The target is a DUF7344 domain-containing protein from Halalkalicoccus paucihalophilus. Its binding site is mostly helical, with aromatic and aliphatic side chains lying among charged ones.

Target sequence: MTERNPVSPITLSLETIFELLSERRRRYTLYALYETENDGIYLDEPASHVAQLEAPDDQSSTEPVEPYLQEQCLPTLADANVINYDPRTNAVHYWQNPSLEEWVEHAAFKENKLDW

Starting design, an 88-residue minibinder: SEDERLEEKLKEAFEIARKAEQVLAAWERGGDPDELEEQFDEILDEIDSFIDKLERDGENDWFLRRMRRFKEAFRDERERFEERRRSR

In silico complex, binder last:
Amino acid sequence: MTERNPVSPITLSLETIFELLSERRRRYTLYALYETENDGIYLDEPASHVAQLEAPDDQSSTEPVEPYLQEQCLPTLADANVINYDPRTNAVHYWQNPSLEEWVEHAAFKENKLDW
Amino acid sequence: SEDERLEEKLKEAFEIARKAEQVLAAWERGGDPDELEEQFDEILDEIDSFIDKLERDGENDWFLRRMRRFKEAFRDERERFEERRRSR
Repeated sequence: MTERNPVSPITLSLETIFELLSERRRRYTLYALYETENDGIYLDEPASHVAQLEAPDDQSSTEPVEPYLQEQCLPTLADANVINYDPRTNAVHYWQNPSLEEWVEHAAFKENKLDW
Repeated sequence: SEDERLEEKLKEAFEIARKAEQVLAAWERGGDPDELEEQFDEILDEIDSFIDKLERDGENDWFLRRMRRFKEAFRDERERFEERRRSR
């Protein structure tokens, strides 16, 4: 594991954790953020990763990934203090949360989306 | 698909956790003790039913252990609620 992102000082509730993981594209976004090695990225990086995660299923959403992330996913993650997101620049800063990450790892394992 | 099965379980877990938080918030604001007691018991029954469903579906031990811990944490809150009612 290559660790670059700071650990969040905020404890997430199980309600929040389950809410964040209950939508497929949001799970894929979290998988992309979990795997990033860089502090401070832009929207296009997690969007590219989400698109890659969707490609093998042949059931890619017909909706574009970037607008979904920009309008729905990243604001939701920011409200939960998982990221800092600047919608003017699309800058994203991910904060590690150990409790969230154990669920993210479990979900990714069950879906075969984090292949180490 | 495994994605759809996982999503359904997480959505159900979310709804149960949301209801549990709503009961705790209502208690904090001084809700009706009789209604709160009923809500605590109903949610504990919902958690039990969900755990039973996960067991019947063959869900792995990692998920089951965490749902059981969630149940115990909520039961501890119910016990604190009852203790506070008796001390008034």

Nothing here comes from an assay: all structures and effects on binding are a model's predictions.

The binder's first helix runs along target residues that include Glu15, Phe18, Ser22, Arg27 and Glu111, while its third helix meets Leu14, Phe18, Glu102, Trp103 and His106. Each candidate is built from and compared with the current lead, which at first is the starting design.

Q: What happens with E7H in the binder's first helix and F63W in its third?

A: Predicted affinity decreases sharply. Binder Glu7 forms a salt bridge with target Arg27, whereas histidine offers hydrogen bonds to Arg27 and the Ser22 backbone. The larger ring at binder position 63 still meets target Trp103, but binder Leu10 loses target Phe18. Either the missing charge pair or the added bulk could be responsible.

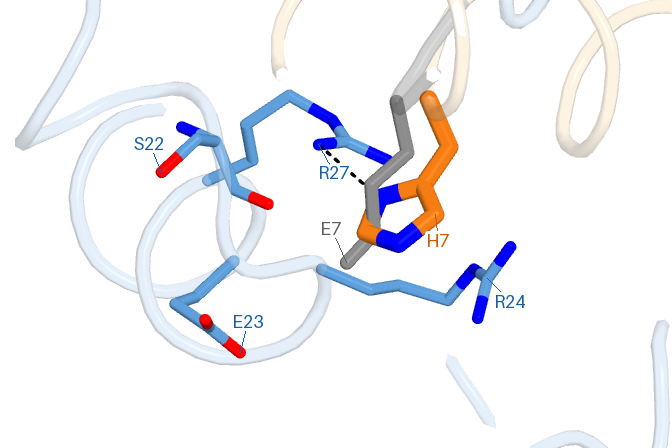
E7H, with the old side chain in gray, the new one in orange, and target Ser22, Glu23, Arg24 and Arg27 in blue. Dashes in these pictures mark polar contacts in a single prediction; the text follows the consensus of the predictions, so the two can differ.

Q: How does the design respond to L6A and A17E, both in the first helix?

A: The predicted loss is large, and the candidate cannot be placed reliably on the target. In the current lead, binder Leu6 rests against target Ala107 and Glu111, and binder Ala17 against target Glu15. Shortening the leucine probably removes packing, while the new glutamate may repel Glu15.

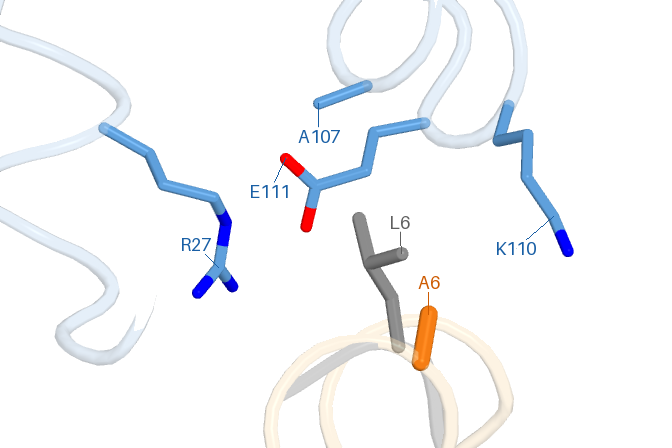
L6A, overlaid on the earlier pose beside target Arg27, Ala107, Lys110 and Glu111.

Q: What about L10S in the first helix with R66K in the third?

A: Predicted affinity falls steeply, with no dependable binding pose. Binder Leu10 normally lies against target Phe18 and Leu21, a greasy surface that a small polar serine should cover poorly. Lysine keeps the charge of binder Arg66, but may not reproduce its salt bridge to target Glu102 or its contact with Trp103.

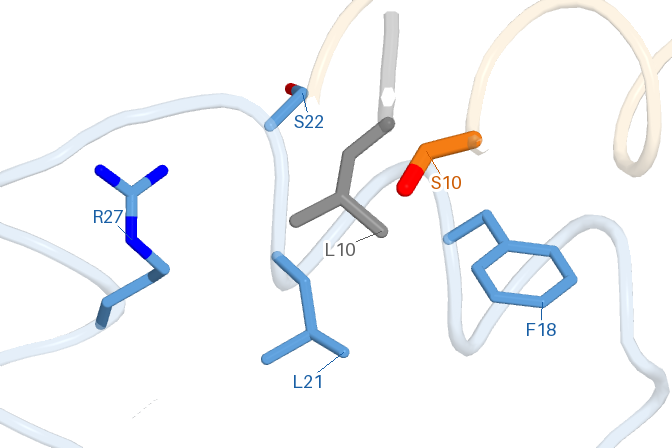
L10S among target Phe18, Leu21, Ser22 and Arg27.

Q: What do L10Q and E21Y do in the first helix?

A: They bring a large predicted loss and leave the binding mode uncertain. Replacing binder Glu21 removes a negative charge near target Glu15, but puts a bulky ring there. Glutamine at binder position 10 would present a polar amide to target Phe18 and Leu21, a plausible cost that this pair cannot isolate.

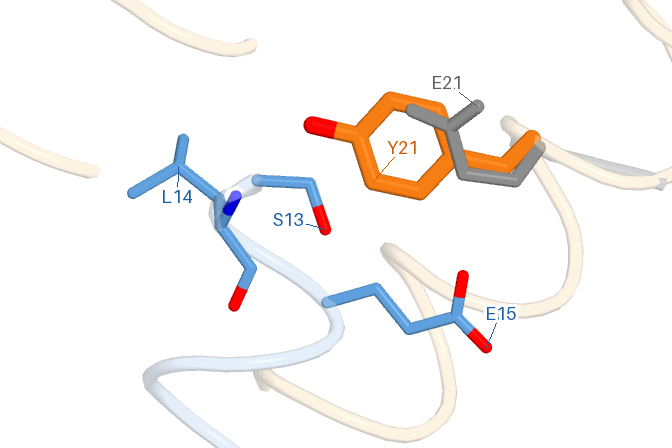
E21Y, overlaid on the earlier pose near target Ser13, Leu14 and Glu15.

Q: How does a candidate with D3T in the first helix and F63Q in the third fare?

A: Predicted affinity decreases. Binder Asp3 has a salt bridge to target Arg24 and a hydrogen bond to Tyr28, but sits near the acidic Asp57 and Glu111. Threonine instead touches Arg24 and hydrogen-bonds to Glu111. Binder Gln63 keeps contact with target Trp103 and hydrogen-bonds to His106, while binder Leu10 loses target Phe18. The new polar bonds may not repay the loss of hydrophobic packing.

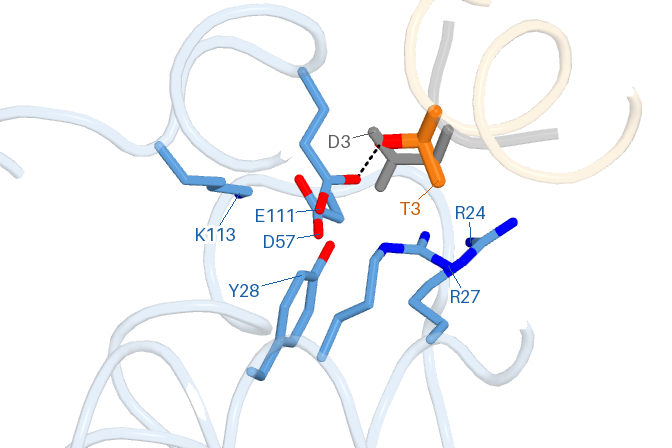
D3T with target Arg24, Arg27, Tyr28, Asp57 and Glu111.

Q: What follows from L10F in the first helix and F74M in the third?

A: Predicted affinity increases, and this candidate becomes the current lead. Where leucine reaches target Phe18 and Leu21, binder Phe10 also reaches Ser22, Arg27, Trp103 and Ala107. The broad ring appears to fill a pocket between target helices more completely. Binder position 74 makes no lasting target contact with either side chain, so Phe10 is the likelier cause, although the substitutions are not tested separately.

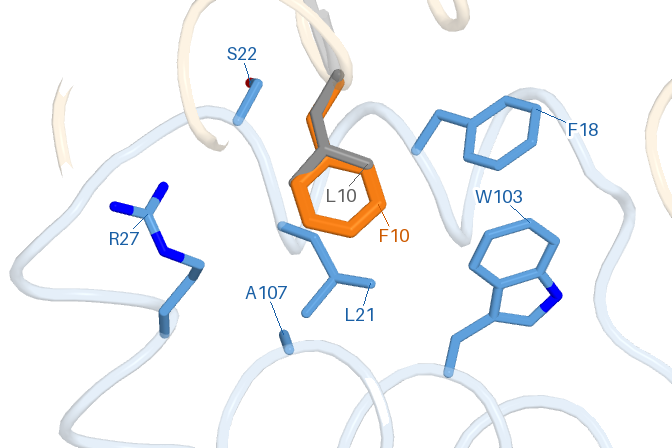
L10F surrounded by target Phe18, Leu21, Ser22, Arg27, Trp103 and Ala107.

Q: What is the effect of F10M and A13R in the first helix?

A: A large predicted loss results, and no pose is trustworthy. Methionine is hydrophobic, but lacks the rigid, flat surface of binder Phe10. Binder Ala13 lies against target Phe18, where a long, charged arginine may not fit. Either substitution could disturb the same hydrophobic patch.

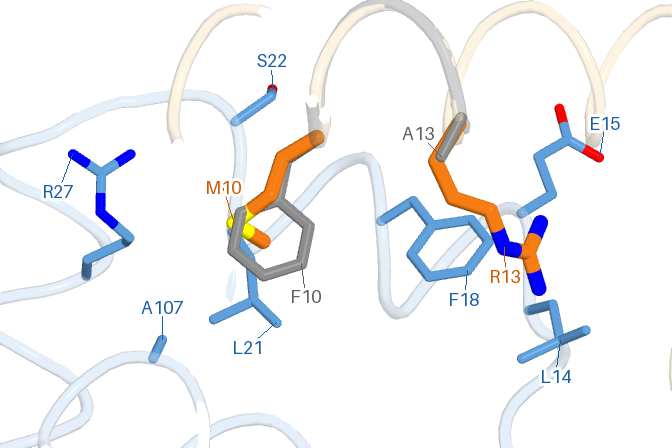
F10M and A13R, overlaid on the earlier pose with target residues including Leu14, Phe18, Leu21 and Ala107.

Q: And E7Y with F10V, along the same helix?

A: Predicted affinity decreases greatly, and the model cannot settle on a bound arrangement. Tyrosine cannot replace the salt bridge from binder Glu7 to target Arg27. Valine is short and less suited to a helix, and probably leaves much of the space around binder position 10 empty.

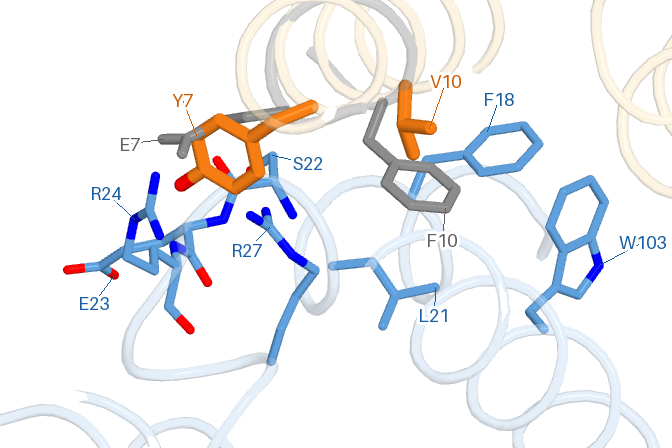
F10V and E7Y, overlaid on the earlier pose near target Phe18, Leu21, Ser22, Arg27 and Trp103.

Q: What happens when the first helix takes E4Q and K11Q?

A: Predicted affinity is essentially unchanged, so the current lead stays. Binder Glu4 only grazes target Arg24, and its replacement has no regular partner. Binder Gln11 keeps the lysine's contact with target Ser22 and adds a hydrogen bond to its backbone. Such a bond may do little more than replace one to water.

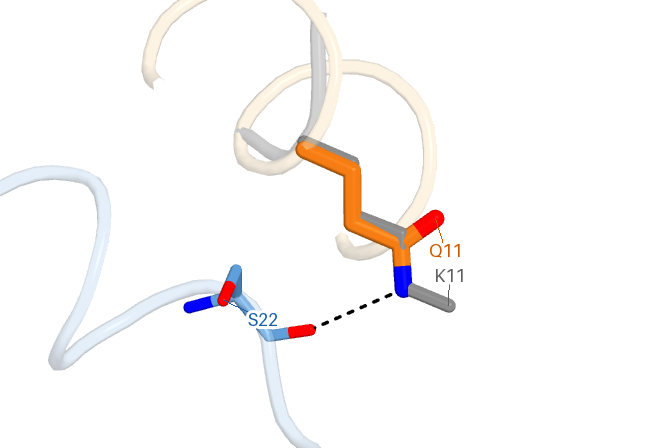
K11Q beside target Ser22.

Q: How do D3S and R18K, also in the first helix, affect the design?

A: They give a predicted gain, and both carry forward in the current lead. Binder Ser3 gives up the aspartate's salt bridge to target Arg24, but hydrogen-bonds to Glu111 and, through its backbone, to Arg27. It also removes a negative charge near target Asp57 and Glu111. Elsewhere, binder Glu7 gains contact with target Glu23, and binder Glu2 loses its salt bridge to target Lys110. Binder Lys18 touches target Glu15 as arginine does, so relief of repulsion at position 3 is a plausible, unproven explanation.

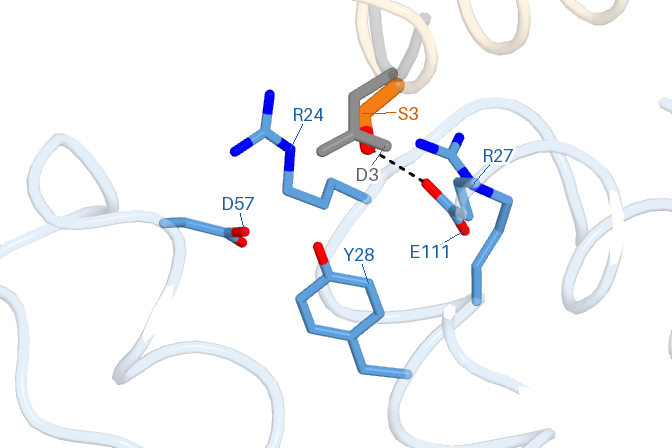
D3S among target Arg24, Arg27, Tyr28, Asp57 and Glu111.

Q: What comes of E2M in the first helix and N60D in the loop before the third?

A: There is no clear predicted change, and neither is kept. Binder position 2 only brushes the target with either side chain. Binder Asp60 turns the asparagine's faint contact with target Lys110 into a salt bridge, but a charge pair at the rim may be largely screened by water.

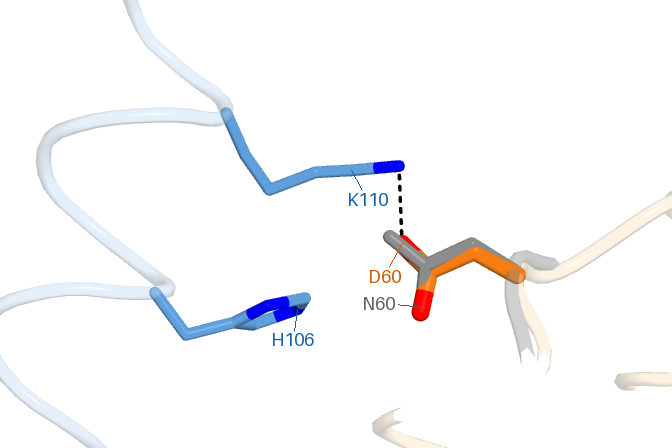
N60D near target His106 and Lys110.

Q: What if K11Q is paired with E28D, farther along the first helix?

A: Predicted affinity holds level, leaving the current lead in place. Binder Gln11 sits more firmly against target Ser22 than lysine does, while binder position 28 has no stable target contact with either acid. Both candidates carrying Gln11 suggest that a positive charge is dispensable there.

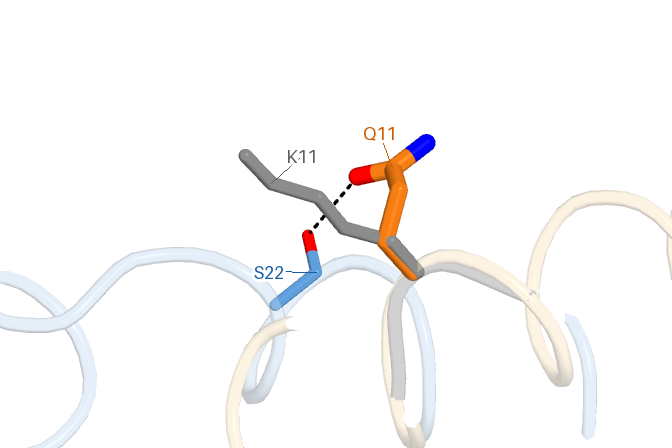
K11Q next to target Ser22.

Q: How does E7Y in the first helix combine with F63V in the third?

A: The result is a large predicted loss. Binder Tyr7 loses the salt bridge to target Arg27 and only skims that region. Binder Val63 still touches target Trp103 and His106, but the first helix loosens: binder Phe10, Ala17 and Glu21 lose target Arg27, Phe18 and Glu15, respectively. The missing charge and the smaller side chain at position 63 may both contribute.

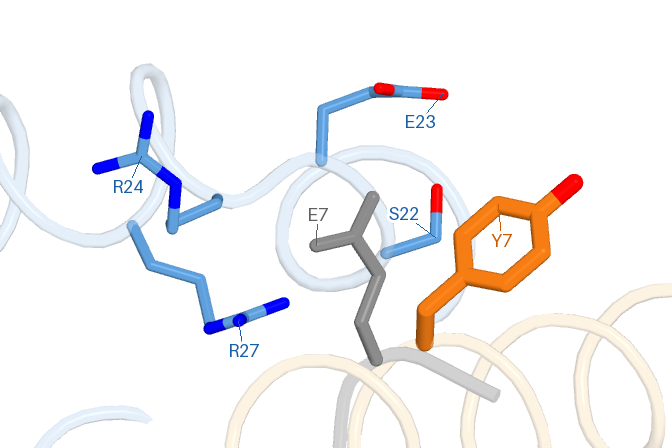
E7Y facing target Ser22, Glu23, Arg24 and Arg27.

Q: What do S3K and L6K do near the start of the first helix?

A: Predicted affinity drops far below that of the current lead, and no reliable complex emerges. Binder Ser3 normally bonds to target Arg27 and Glu111, while binder Leu6 nestles against Arg27, Ala107, Lys110 and Glu111. The lysines may disrupt this fit and be repelled by the target's nearby basic residues.

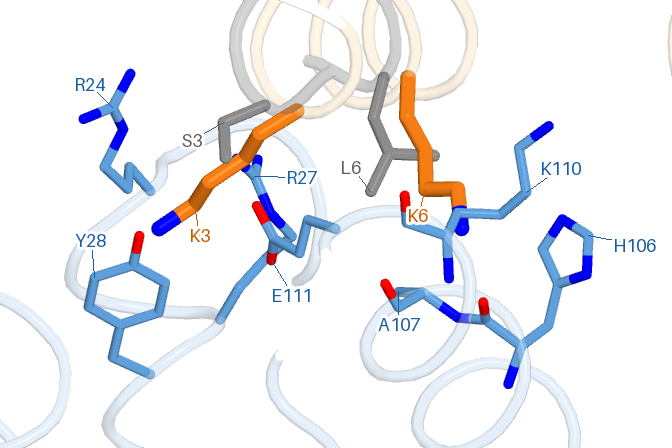
L6K and S3K, overlaid on the earlier pose near target Arg24, Arg27, Ala107, Lys110 and Glu111.

Q: What about E7D in the first helix with N60D in the loop?

A: Predicted affinity stays about the same, and the candidate is set aside. Binder Asp7 keeps the salt bridge to target Arg27, trading contacts with Ser22 and Glu23 for a hydrogen bond to the Arg24 backbone. Binder Asp60 again pairs with target Lys110. Binder Ser3 gains target Arg24 while binder Phe10 loses Arg27, so the changes may cancel.

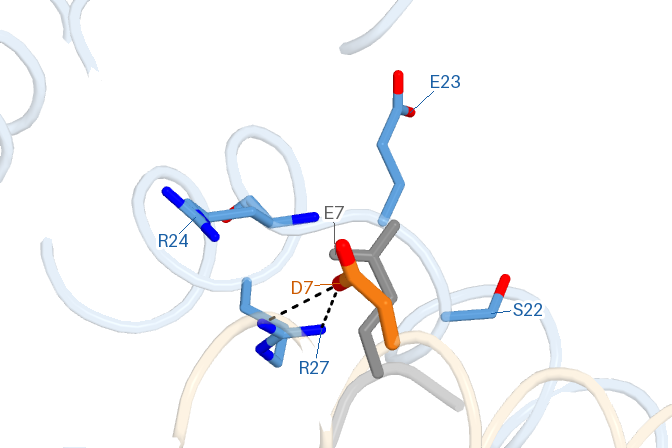
E7D beside target Ser22, Glu23, Arg24 and Arg27.

Q: How does E7D fare alongside R84F in the third helix?

A: Neither a predicted gain nor a loss stands out, and the current lead remains. Binder Asp7 again holds target Arg27 and the Arg24 backbone, while binder position 84 has no persistent target contact before or after. At binder position 7, charge seems to matter more than length.

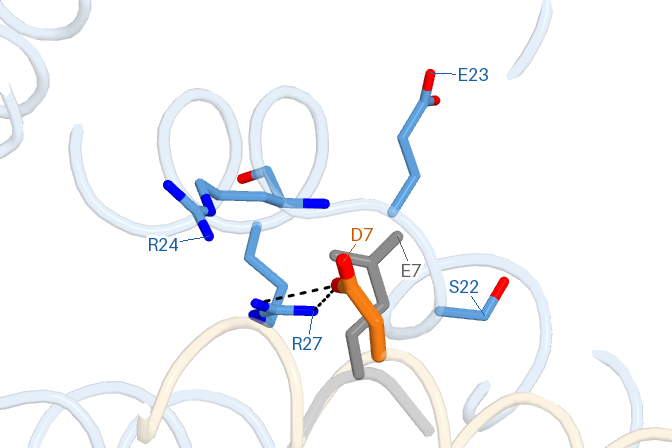
E7D with target Ser22, Glu23, Arg24 and Arg27.

Q: What happens with E28D in the first helix and R84F in the third?

A: Predicted affinity is much as before, and neither is adopted. These binder positions do not engage the target consistently with their old or new side chains, which probably explains why even trading a charge for an aromatic ring makes little difference.

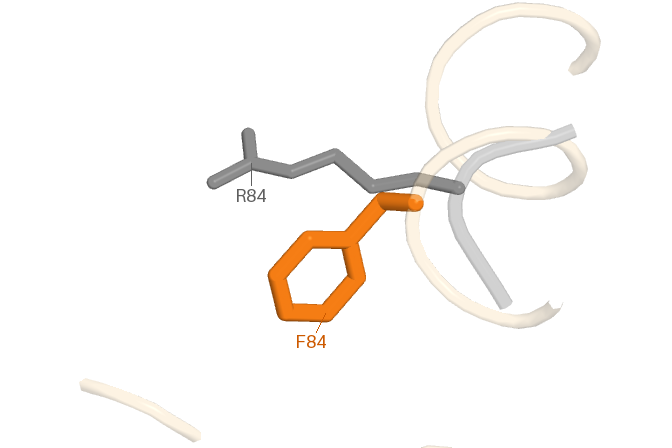
R84F, with no target residue close enough to be drawn.

The best design overall carries L10F and F74M together with D3S and R18K. It shows a large predicted gain over the starting design, and its interface is modelled with confidence.

Final sequence: SESERLEEKFKEAFEIAKKAEQVLAAWERGGDPDELEEQFDEILDEIDSFIDKLERDGENDWFLRRMRRFKEAMRDERERFEERRRSR

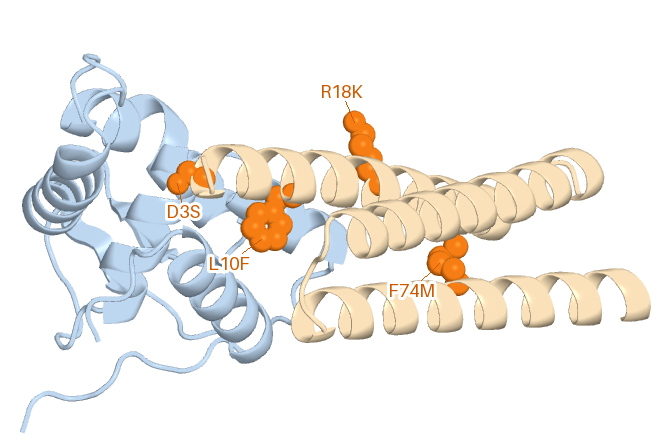
The final complex, with the target in pale blue, the binder in pale orange, and side chains that differ from the start as orange spheres.

The predictions favor a binder with a hydrophobic center and well-matched polar edges. Phenylalanine is the preferred residue among those tried at binder position 10, spanning target Phe18, Leu21, Trp103 and Ala107. Around it, the favored design keeps binder Leu6, small alanines at 13 and 17, and Phe63 against target Trp103 and His106. Binder Phe14, Trp62, Met67 and Phe70 add packing but are never varied, and binder Arg66 pairs with target Glu102. At the edge, the predictions favor glutamate or aspartate at binder position 7 for target Arg27, and a small, neutral serine at position 3 for target Glu111.

Because the substitutions come in pairs, individual blame remains an inference, but the predicted losses argue against small or polar residues at binder position 10, shortening or charging Leu6, charged side chains at 13 and 17, lysine at 3, removing the acid at 7, and replacing Phe63. Extra polar contacts from binder positions 11 and 60 offer little predicted benefit.